The target was a Bacillota protein containing a sporulation initiation factor Spo0A C-terminal domain, and the sequence used may cover only one domain of it. Its binding site was a mostly helical, hydrophobic surface with several charged residues and an adjoining C-terminal loop. The binder was a nanobody (VHH). All structures described here were modeled, and all binding outcomes were predicted from them rather than measured.

Target sequence: MRNFDEILAKIARDNGTTPEDVLHEMQVAIDNAYDHHDQEAQQLWDKMTFKGDRPTPEEFIFQVAMMLDEGNVILQ

Starting nanobody: EVQLVESGGGLVQPGRSLTLSCAASGFFLSILVMGWYRQAPGKQRELVAAILLDIPKIADSVKGRFTISRDNAKNSIYLQMNSLRPEDTALYYCAALTLSTLKMYWGQGTQVTVSS

A model of the two together, with the target as the first chain:
């Protein structure tokens, strides 16, 4: 399993911020994309599995990693 | 928002090597995945290799022959293709998934032809 904390720390370092801020901004981006997605984005969401109404940042990263491992085309 | 420019394609003999490059321009802070897909005539587009942040993922069909690397300073990725075979002939597309839009962006493609 990929270490999500290490991923957050790297993004935070690359952007001069904190892992907490990165996590928050990720969730904001996911929420916005989920609420305002078009038909092309729906193909991405249809391939995802998550526990609640929408994915958490960790669930989102994990699902993307799985799609890449399966060789799936992530459509626009 | 994000523009991808591929280069490095061409005609090469079987067994030879080729390096593809893809440079991203635009807003860099939000690129989550960059990678390479290929499509041969009459076939479905398939993932060749990708980098999720700094973690490489390589398709089984090319594992051991192809490697992917990233230069964060240039916001670029490279596909090193060794021991090329005729079945590697395809149009190779650079792709990126951005965190800010959660959409895939695609390059124009660069042709790789492996033939005697």
């Amino acid at each position: 399993m990929r270490n999500f904390d290490e991923i957050l720390a790297k993004i935070a370092r690359d952007n001069g911020t904190t892992p907490e801020d990165v996590l928050h901004e990720m969730q904001v981006a996911i929420d916005n994309a989920y609420d305002h997605h078009d038909q092309e984005a729906q193909q991405l969401w249809d391939k995802m599995t998550f526990k609640g109404d929408r994915p958490t940042p960790e669930e989102f990263i994990f699902q993307v990693a799985m799609m890449l491992d399966e060789g799936n085309v992530i459509l626009q | 928002e994000v523009q991808l420019v591929e280069s490095g394609g061409g005609l090469v003999q079987p067994g030879r090597s080729l390096t593809l490059s893809c440079a991203a321009s635009g807003f860099f802070l939000s690129i989550l995945v960059m990678g390479w897909y290929r499509q041969a005539p009459g076939k479905q587009r398939e993932l060749v290799a990708a980098i999720l942040l700094d973690i490489p993922k390589i398709a089984d069909s090319v594992k051991g022959r192809f490697t992917i690397s990233r230069d964060n300073a240039k916001n670029s990725i490279y596909l090193q293709m060794n021991s090329l075979r005729p079945e590697d002939t395809a149009l190779y597309y650079c792709a990126a998934l951005t965190l800010s839009t959660l959409k895939m962006y695609w390059g124009q493609g660069t042709q790789v032809t492996v033939s005697s």

Residues are numbered sequentially along each chain, not by an antibody scheme. In the starting model, all three complementarity-determining regions (CDRs) and part of the framework touched the target. Binder Val33, Leu47, Ala50, Leu52 and Lys57 gathered around target Leu68, while binder Leu102 lay against target Ile30, Ala33, Trp45 and Phe60. Salt bridges joined binder Asp54, Lys57 and Lys103 to target Lys10, Asp69 and Asp38, respectively. Every mutation was made in the binder, and each design was built from and compared with the best design so far.

## Design 1

Leu32Val + Val33Arg was predicted to bind more weakly and was dropped. In CDR1, Leu32 had contacted target Phe60 and Ile61, and Val33 had contacted target Leu68. The mutant could not be placed reliably on the target, so its contacts were unknown. A shorter side chain and a new charge could each have disturbed this nonpolar patch.

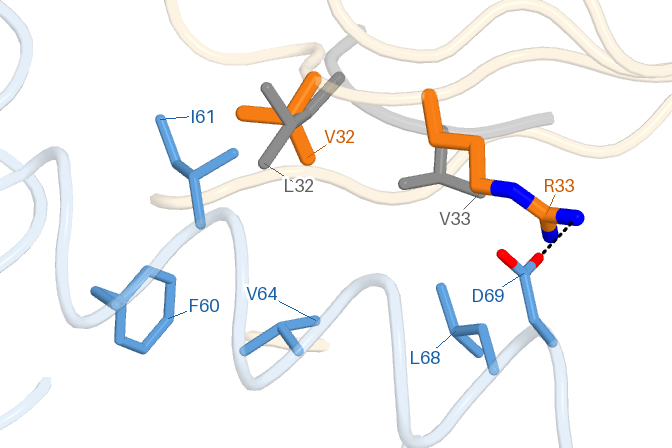
Leu32Val + Val33Arg, with old side chains in gray, new ones in orange, and target residues including Phe60, Ile61 and Leu68 in blue. In every panel, a dashed line is a polar contact in that particular model; the description keeps to bonds found in a majority of the models.

## Design 2

With Leu97Val + Leu102Ile, predicted affinity decreased, and neither mutation was kept. In CDR3, Leu97 had touched target Ile74, and Leu102 had met the target patch around Trp45 and Phe60. The new binding geometry was uncertain. Both replacements were hydrophobic, which suggested that length or branching mattered at one or both positions.

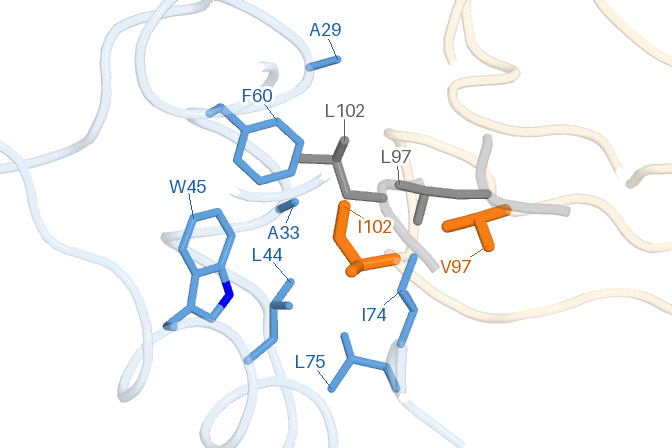
Leu97Val + Leu102Ile near target Ala33, Trp45, Phe60 and Ile74.

## Design 3

Leu29Ala + Val33Phe was computed to be unfavorable and was set aside. Binder Leu29 had rested against target Asn15, and binder Val33 against target Leu68. An aromatic ring may have crowded the binder residues around that leucine, but no dependable model was obtained to show this.

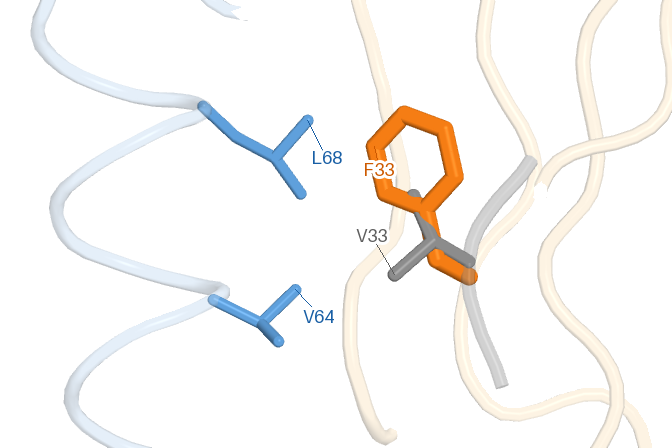
Val33Phe beside target Val64 and Leu68.

## Design 4

Asp54Ser + Leu97Gly + Lys103Arg was inferior by the score and was discarded. The original residues had supplied a salt bridge to target Lys10, packing with Ile74 and a salt bridge to Asp38, respectively. Their replacements could not be located with confidence. Arginine preserves positive charge, whereas glycine removes a side chain and loosens the backbone, making Leu97Gly a plausible but unproven cause.

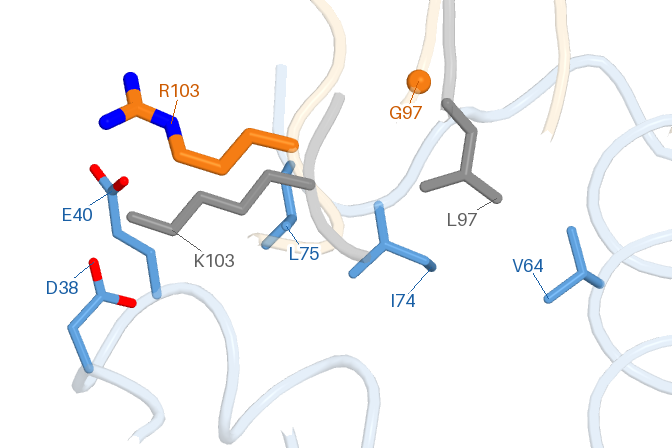
Leu97Gly + Lys103Arg with target Asp38, Glu40 and Ile74.

## Design 5

Leu29Ser + Met104Gln left predicted affinity about the same and was not adopted. Binder Ser29 gave up the contact with target Asn15. In CDR3, Met104 had touched target Ile74 and Leu75, whereas Gln104 kept only Leu75 and hydrogen-bonded to its backbone. Binder Ala50 also lost target Leu68. Both mutated positions seemed to tolerate polar side chains, although gains and losses may have canceled.

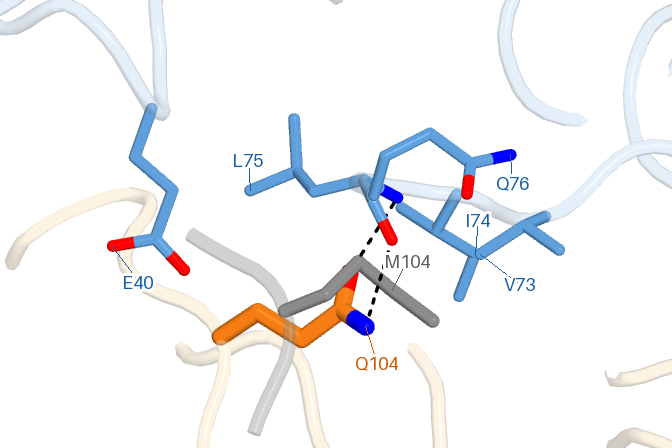
Met104Gln beside target Val73, Ile74, Leu75 and Gln76.

## Design 6

Asp54Gln + Thr101Met was computed to be roughly neutral, so the starting design was retained. In CDR2, Gln54 still lay against target Lys10 but formed no salt bridge, hinting that this charge pair was dispensable. In CDR3, Met101 only grazed target Ala33, as threonine had. Elsewhere, binder Leu32 gained target Val64, and binder Leu102 lost target Ala33.

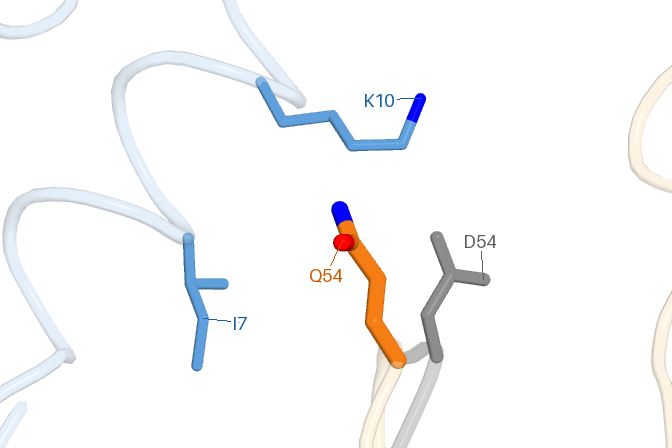
Asp54Gln next to target Ile7 and Lys10.

## Design 7

Leu29Gln + Val33Ile + Met104Ile was expected to reduce affinity and was not kept. The replaced residues had contacted target Asn15, Leu68 and the Ile74–Leu75 pair, respectively, and the mutant had no trustworthy placement. Since positions 29 and 104 had tolerated other changes, limited room at position 33 was one possible explanation. Branching at position 104 could also have contributed.

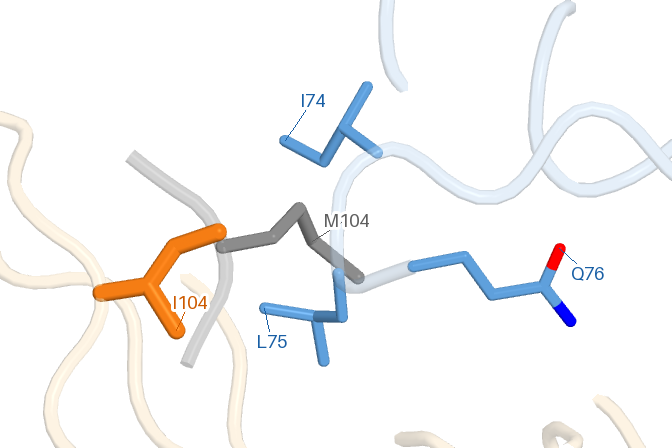
Met104Ile with target Ile74, Leu75 and Gln76.

## Design 8

The Leu29Arg + Leu52Lys design was predicted to bind more weakly and was dropped. Binder Leu29 had touched only target Asn15, whereas Leu52 in CDR2 had contacted target Val64, Ala65 and Leu68. The new contacts were unresolved, but burying a lysine charge against that nonpolar helix face would probably be costly.

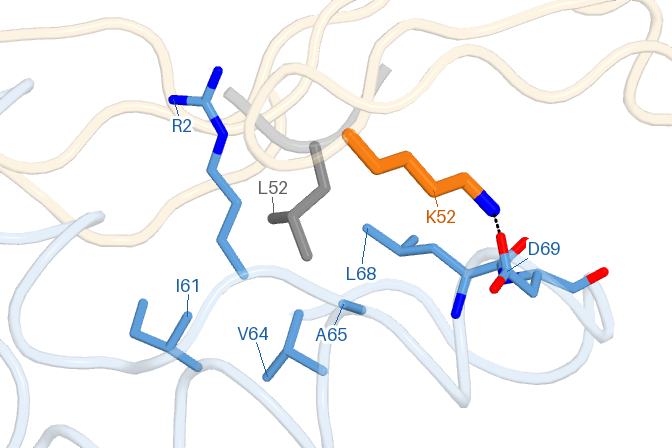
Leu52Lys among target Ile61, Val64, Ala65 and Leu68.

## Design 9

Asp54Lys + Ile55Gln + Lys57Asp decreased predicted affinity and was discarded. Binder Ile55 had made no stable contact, but Asp54 and Lys57 had paired with target Lys10 and Asp69. Reversing both binder charges may have turned attraction into repulsion, though the model was too uncertain to confirm it.

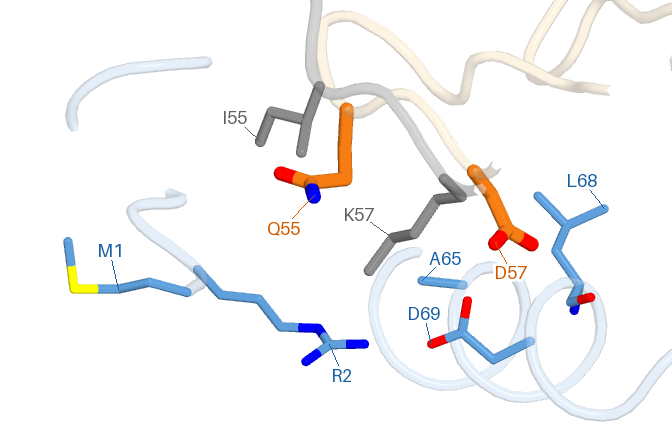
Ile55Gln + Lys57Asp near target Arg2, Leu68 and Asp69.

## Design 10

Leu29Asn + Leu53Tyr + Ile55Leu was about equal by the score and was not carried forward. In CDR2, Tyr53 kept the leucine's contacts with target Ile7 and Ile11 and also reached Met26 and Ile61. Binder Leu55 brushed target Asn3, Ile7 and Ala65. Meanwhile, binder positions 29, 32 and 47 lost target Asn15, Ile61 and Leu68, respectively, so packing appeared to have been redistributed without net gain.

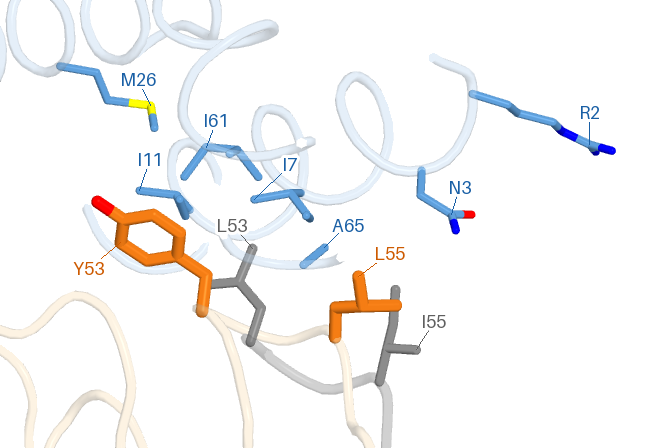
Leu53Tyr + Ile55Leu with target Ile7, Ile11, Met26 and Ile61.

## Design 11

Val33Met + Lys57Ala + Met104Gln was computed to be unfavorable and was set aside. Binder Val33 and Lys57 had both touched target Leu68, and the lysine had also paired with target Asp69. No reliable complex emerged. Because Met104Gln, beside the target's C-terminal loop, had been tolerated in Design 5, the other mutations were the likelier causes.

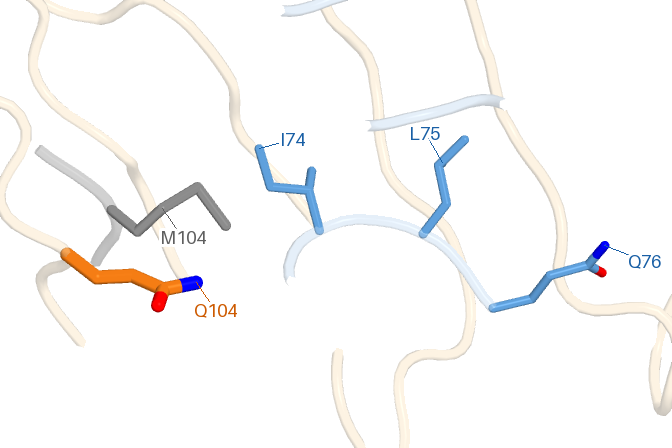
Met104Gln near target Ile74, Leu75 and Gln76.

## Design 12

For Leu29Tyr + Leu52Glu + Lys57Glu, predicted affinity decreased, leaving the starting sequence as the best design so far. The mutant's contacts could not be assigned. Judging from the earlier geometry, Tyr29 would lie near target Asn15, Glu52 would face nonpolar target Val64, Ala65 and Leu68, and Glu57 would confront target Asp69. Either carboxylate could have been poorly accommodated.

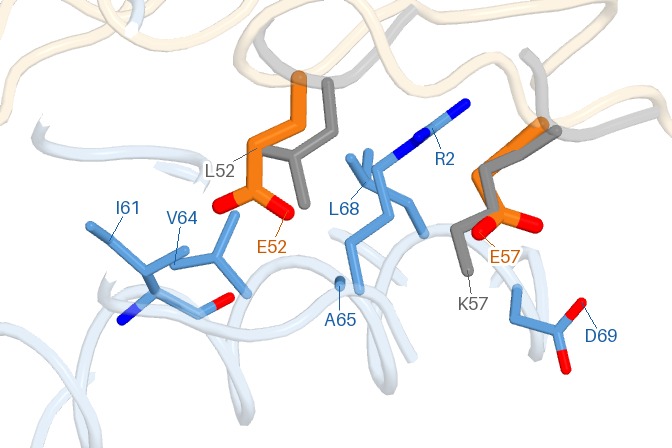
Leu52Glu + Lys57Glu beside target Val64, Ala65, Leu68 and Asp69.

## Design 13

Asp54Val was predicted to bind more tightly and became the best design so far. Valine gave up the salt bridge but stayed against target Lys10 and also reached Ile11. Binder Leu32 shifted from target Ile61 to Val64, while binder Ala50 and Leu53 lost target Leu68 and Ile7, respectively. This single mutation suggested that packing against the isoleucine and the lysine's hydrocarbon stem was worth more here than the charge pair.

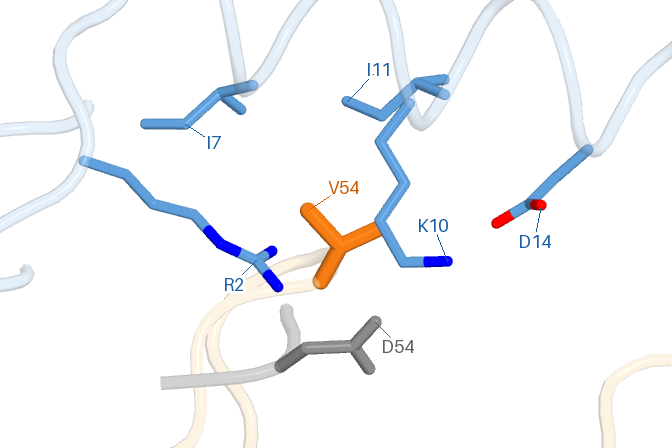
Asp54Val with target Ile7, Lys10, Ile11 and Asp14.

## Design 14

Leu99Met + Met104Arg increased predicted affinity, and both mutations were kept alongside Asp54Val. In the preceding model, binder Leu99 had contacted target Ala29 and Phe60, and binder Met104 only Leu75. The flexible Met99 instead lay across target Met26, Ala29 and Ile30. Arg104 retained target Leu75, formed a salt bridge and a backbone hydrogen bond with Glu40, and hydrogen-bonded to Gln43 and the Ile74 backbone.

Binder Arg45, Ala95 and Ser100 gained contacts with target Gln76, Leu75 and Ala29, respectively, while binder Lys103 lost its salt bridge to Asp38. Arginine's reach and hydrogen-bond donors seemed suited to linking the target's helix and loop, but its contribution was not separated from that of Met99.

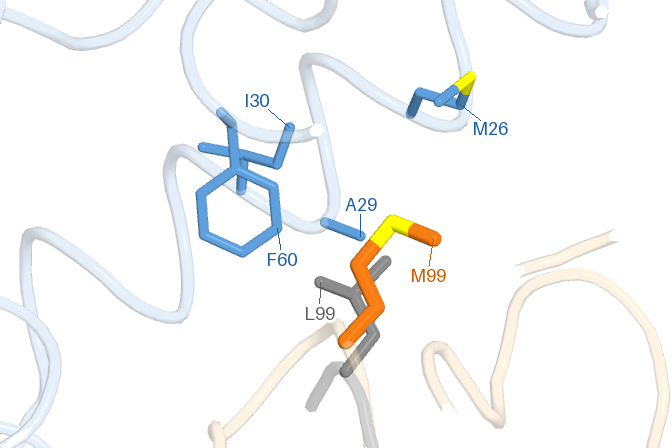
Leu99Met among target Met26, Ala29, Ile30 and Phe60.

## Design 15

Phe28Ser + Ile55Tyr + Lys57Arg was expected to reduce affinity greatly, and Design 14 was retained. In that design, binder Phe28 had touched target Asn15, a contact that serine lost. Tyr55 contacted target Ile7, as isoleucine had. Arg57 kept the salt bridge to target Asp69 but lacked the lysine's packing against Ala65, Leu68 and Asp69. Binder Leu52 also lost target Ile61, although Lys103 regained target Asp38. The lost packing may have outweighed the charge pairs, but no single mutation could be blamed.

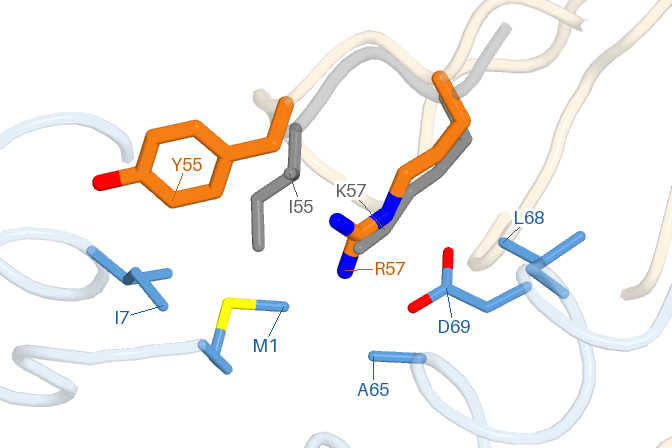
Ile55Tyr + Lys57Arg near target Ile7, Ala65, Leu68 and Asp69.

## Design 16

Met34Ile + Ile55Glu + Lys57Tyr was superior by the score, and all three mutations were carried forward. Binder position 34 had no persistent target contact before or after. Glu55 kept target Ile7 and added packing and a salt bridge with Arg2. Tyr57 lay against target Leu68 and Asp69, giving up the salt bridge and the Ala65 contact.

Binder Tyr37 now touched target Ile74 and hydrogen-bonded to its backbone, and binder Lys103 paired with Asp38. Binder Arg45 lost its hydrogen bond to target Gln76, and Ala95 and Arg104 lost target Leu75. The new charge pair and the ring's packing were plausible contributors, though an indirect effect of Ile34 could not be excluded.

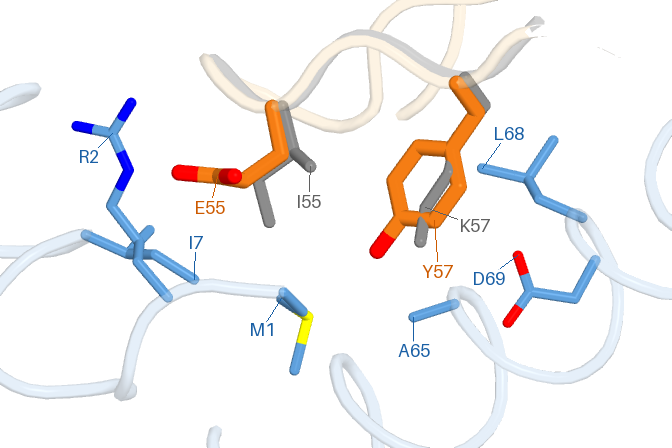
Ile55Glu + Lys57Tyr near target Arg2, Ile7, Leu68 and Asp69.

## Design 17

With Thr101Tyr + Arg104Trp, predicted affinity decreased sharply, and the pair was discarded. Binder Thr101 had only skimmed target Asn32, Ala33 and Ala41, whereas Tyr101 contacted His36. Trp104 lay against target Val73 and Leu75 but lacked arginine's polar bonds to Glu40 and Ile74 and its packing with Leu44. Binder Tyr37 and Ser100 lost hydrogen bonds to target Ile74 and Asn32, and Ser100 also left Ala29. New contacts from binder Leu53 to target Met26 and from binder Lys103 to target Glu40 apparently did not compensate for the lost polar network.

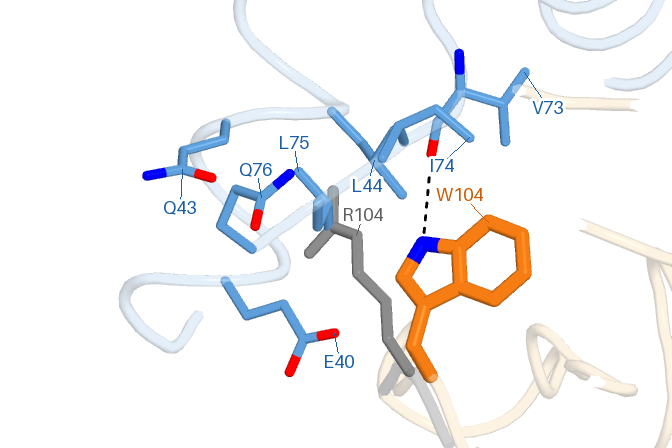
Arg104Trp with target Glu40, Leu44, Val73, Ile74 and Leu75.

## Design 18

Thr101Trp was computed to be unfavorable and was not kept. Tryptophan exchanged threonine's glancing contacts for packing against target His36. Binder Met99 lost target Ile30, and binder Ser100 again lost Ala29 and its backbone hydrogen bond to Asn32. A bulky ring at position 101 therefore seemed to displace neighboring CDR3 residues, which may also explain part of the result for Design 17.

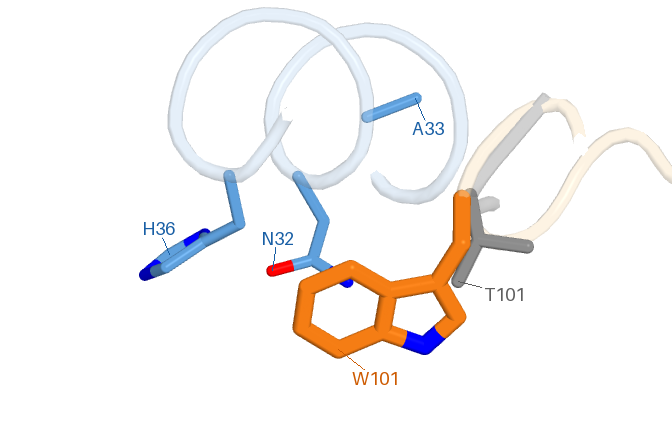
Thr101Trp beside target Asn32, Ala33 and His36.

## Resulting design and target preferences

Design 16 was the best overall, carrying Met34Ile + Asp54Val + Ile55Glu + Lys57Tyr + Leu99Met + Met104Arg. It was predicted to bind far more tightly than the starting nanobody, and its interface was modeled with confidence.

Final nanobody: EVQLVESGGGLVQPGRSLTLSCAASGFFLSILVIGWYRQAPGKQRELVAAILLVEPYIADSVKGRFTISRDNAKNSIYLQMNSLRPEDTALYYCAALTMSTLKRYWGQGTQVTVSS

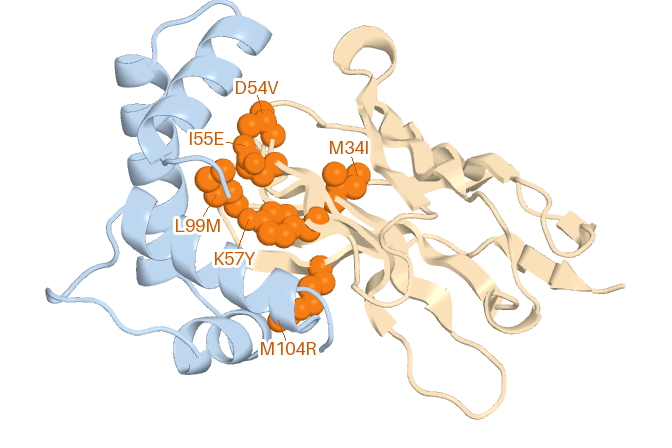
The whole final complex, with the target in pale blue, the binder in pale orange and side chains that differ from the start as orange spheres.

The predictions favored a hydrophobic center. Binder Leu32, Val33, Leu52 and Leu53 covered the target helix from Phe60 to Leu68. Binder Met99 met target Met26, Ala29 and Ile30, while binder Leu97 and Leu102 occupied the region around target Leu44, Trp45 and Phe60. Framework Tyr37 and Trp106 engaged the target's C-terminal loop. At position 54, a small nonpolar side chain was preferred to the original salt bridge. At position 57, packing against target Leu68 appeared more important than positive charge.

Around this center, the favored design had an acid at position 55 for target Arg2, lysine at 103 for target Asp38, and arginine at 104 for target Glu40 and the Ile74 backbone. The predictions disfavored designs with larger residues at 33, charge at 52, acids or reduced packing at 57, shorter side chains at 97, bulky rings at 101, or tryptophan in place of Arg104. Only Asp54Val and Thr101Trp were tested alone, so the other preferences remained inferences from combined mutations and modeled contacts.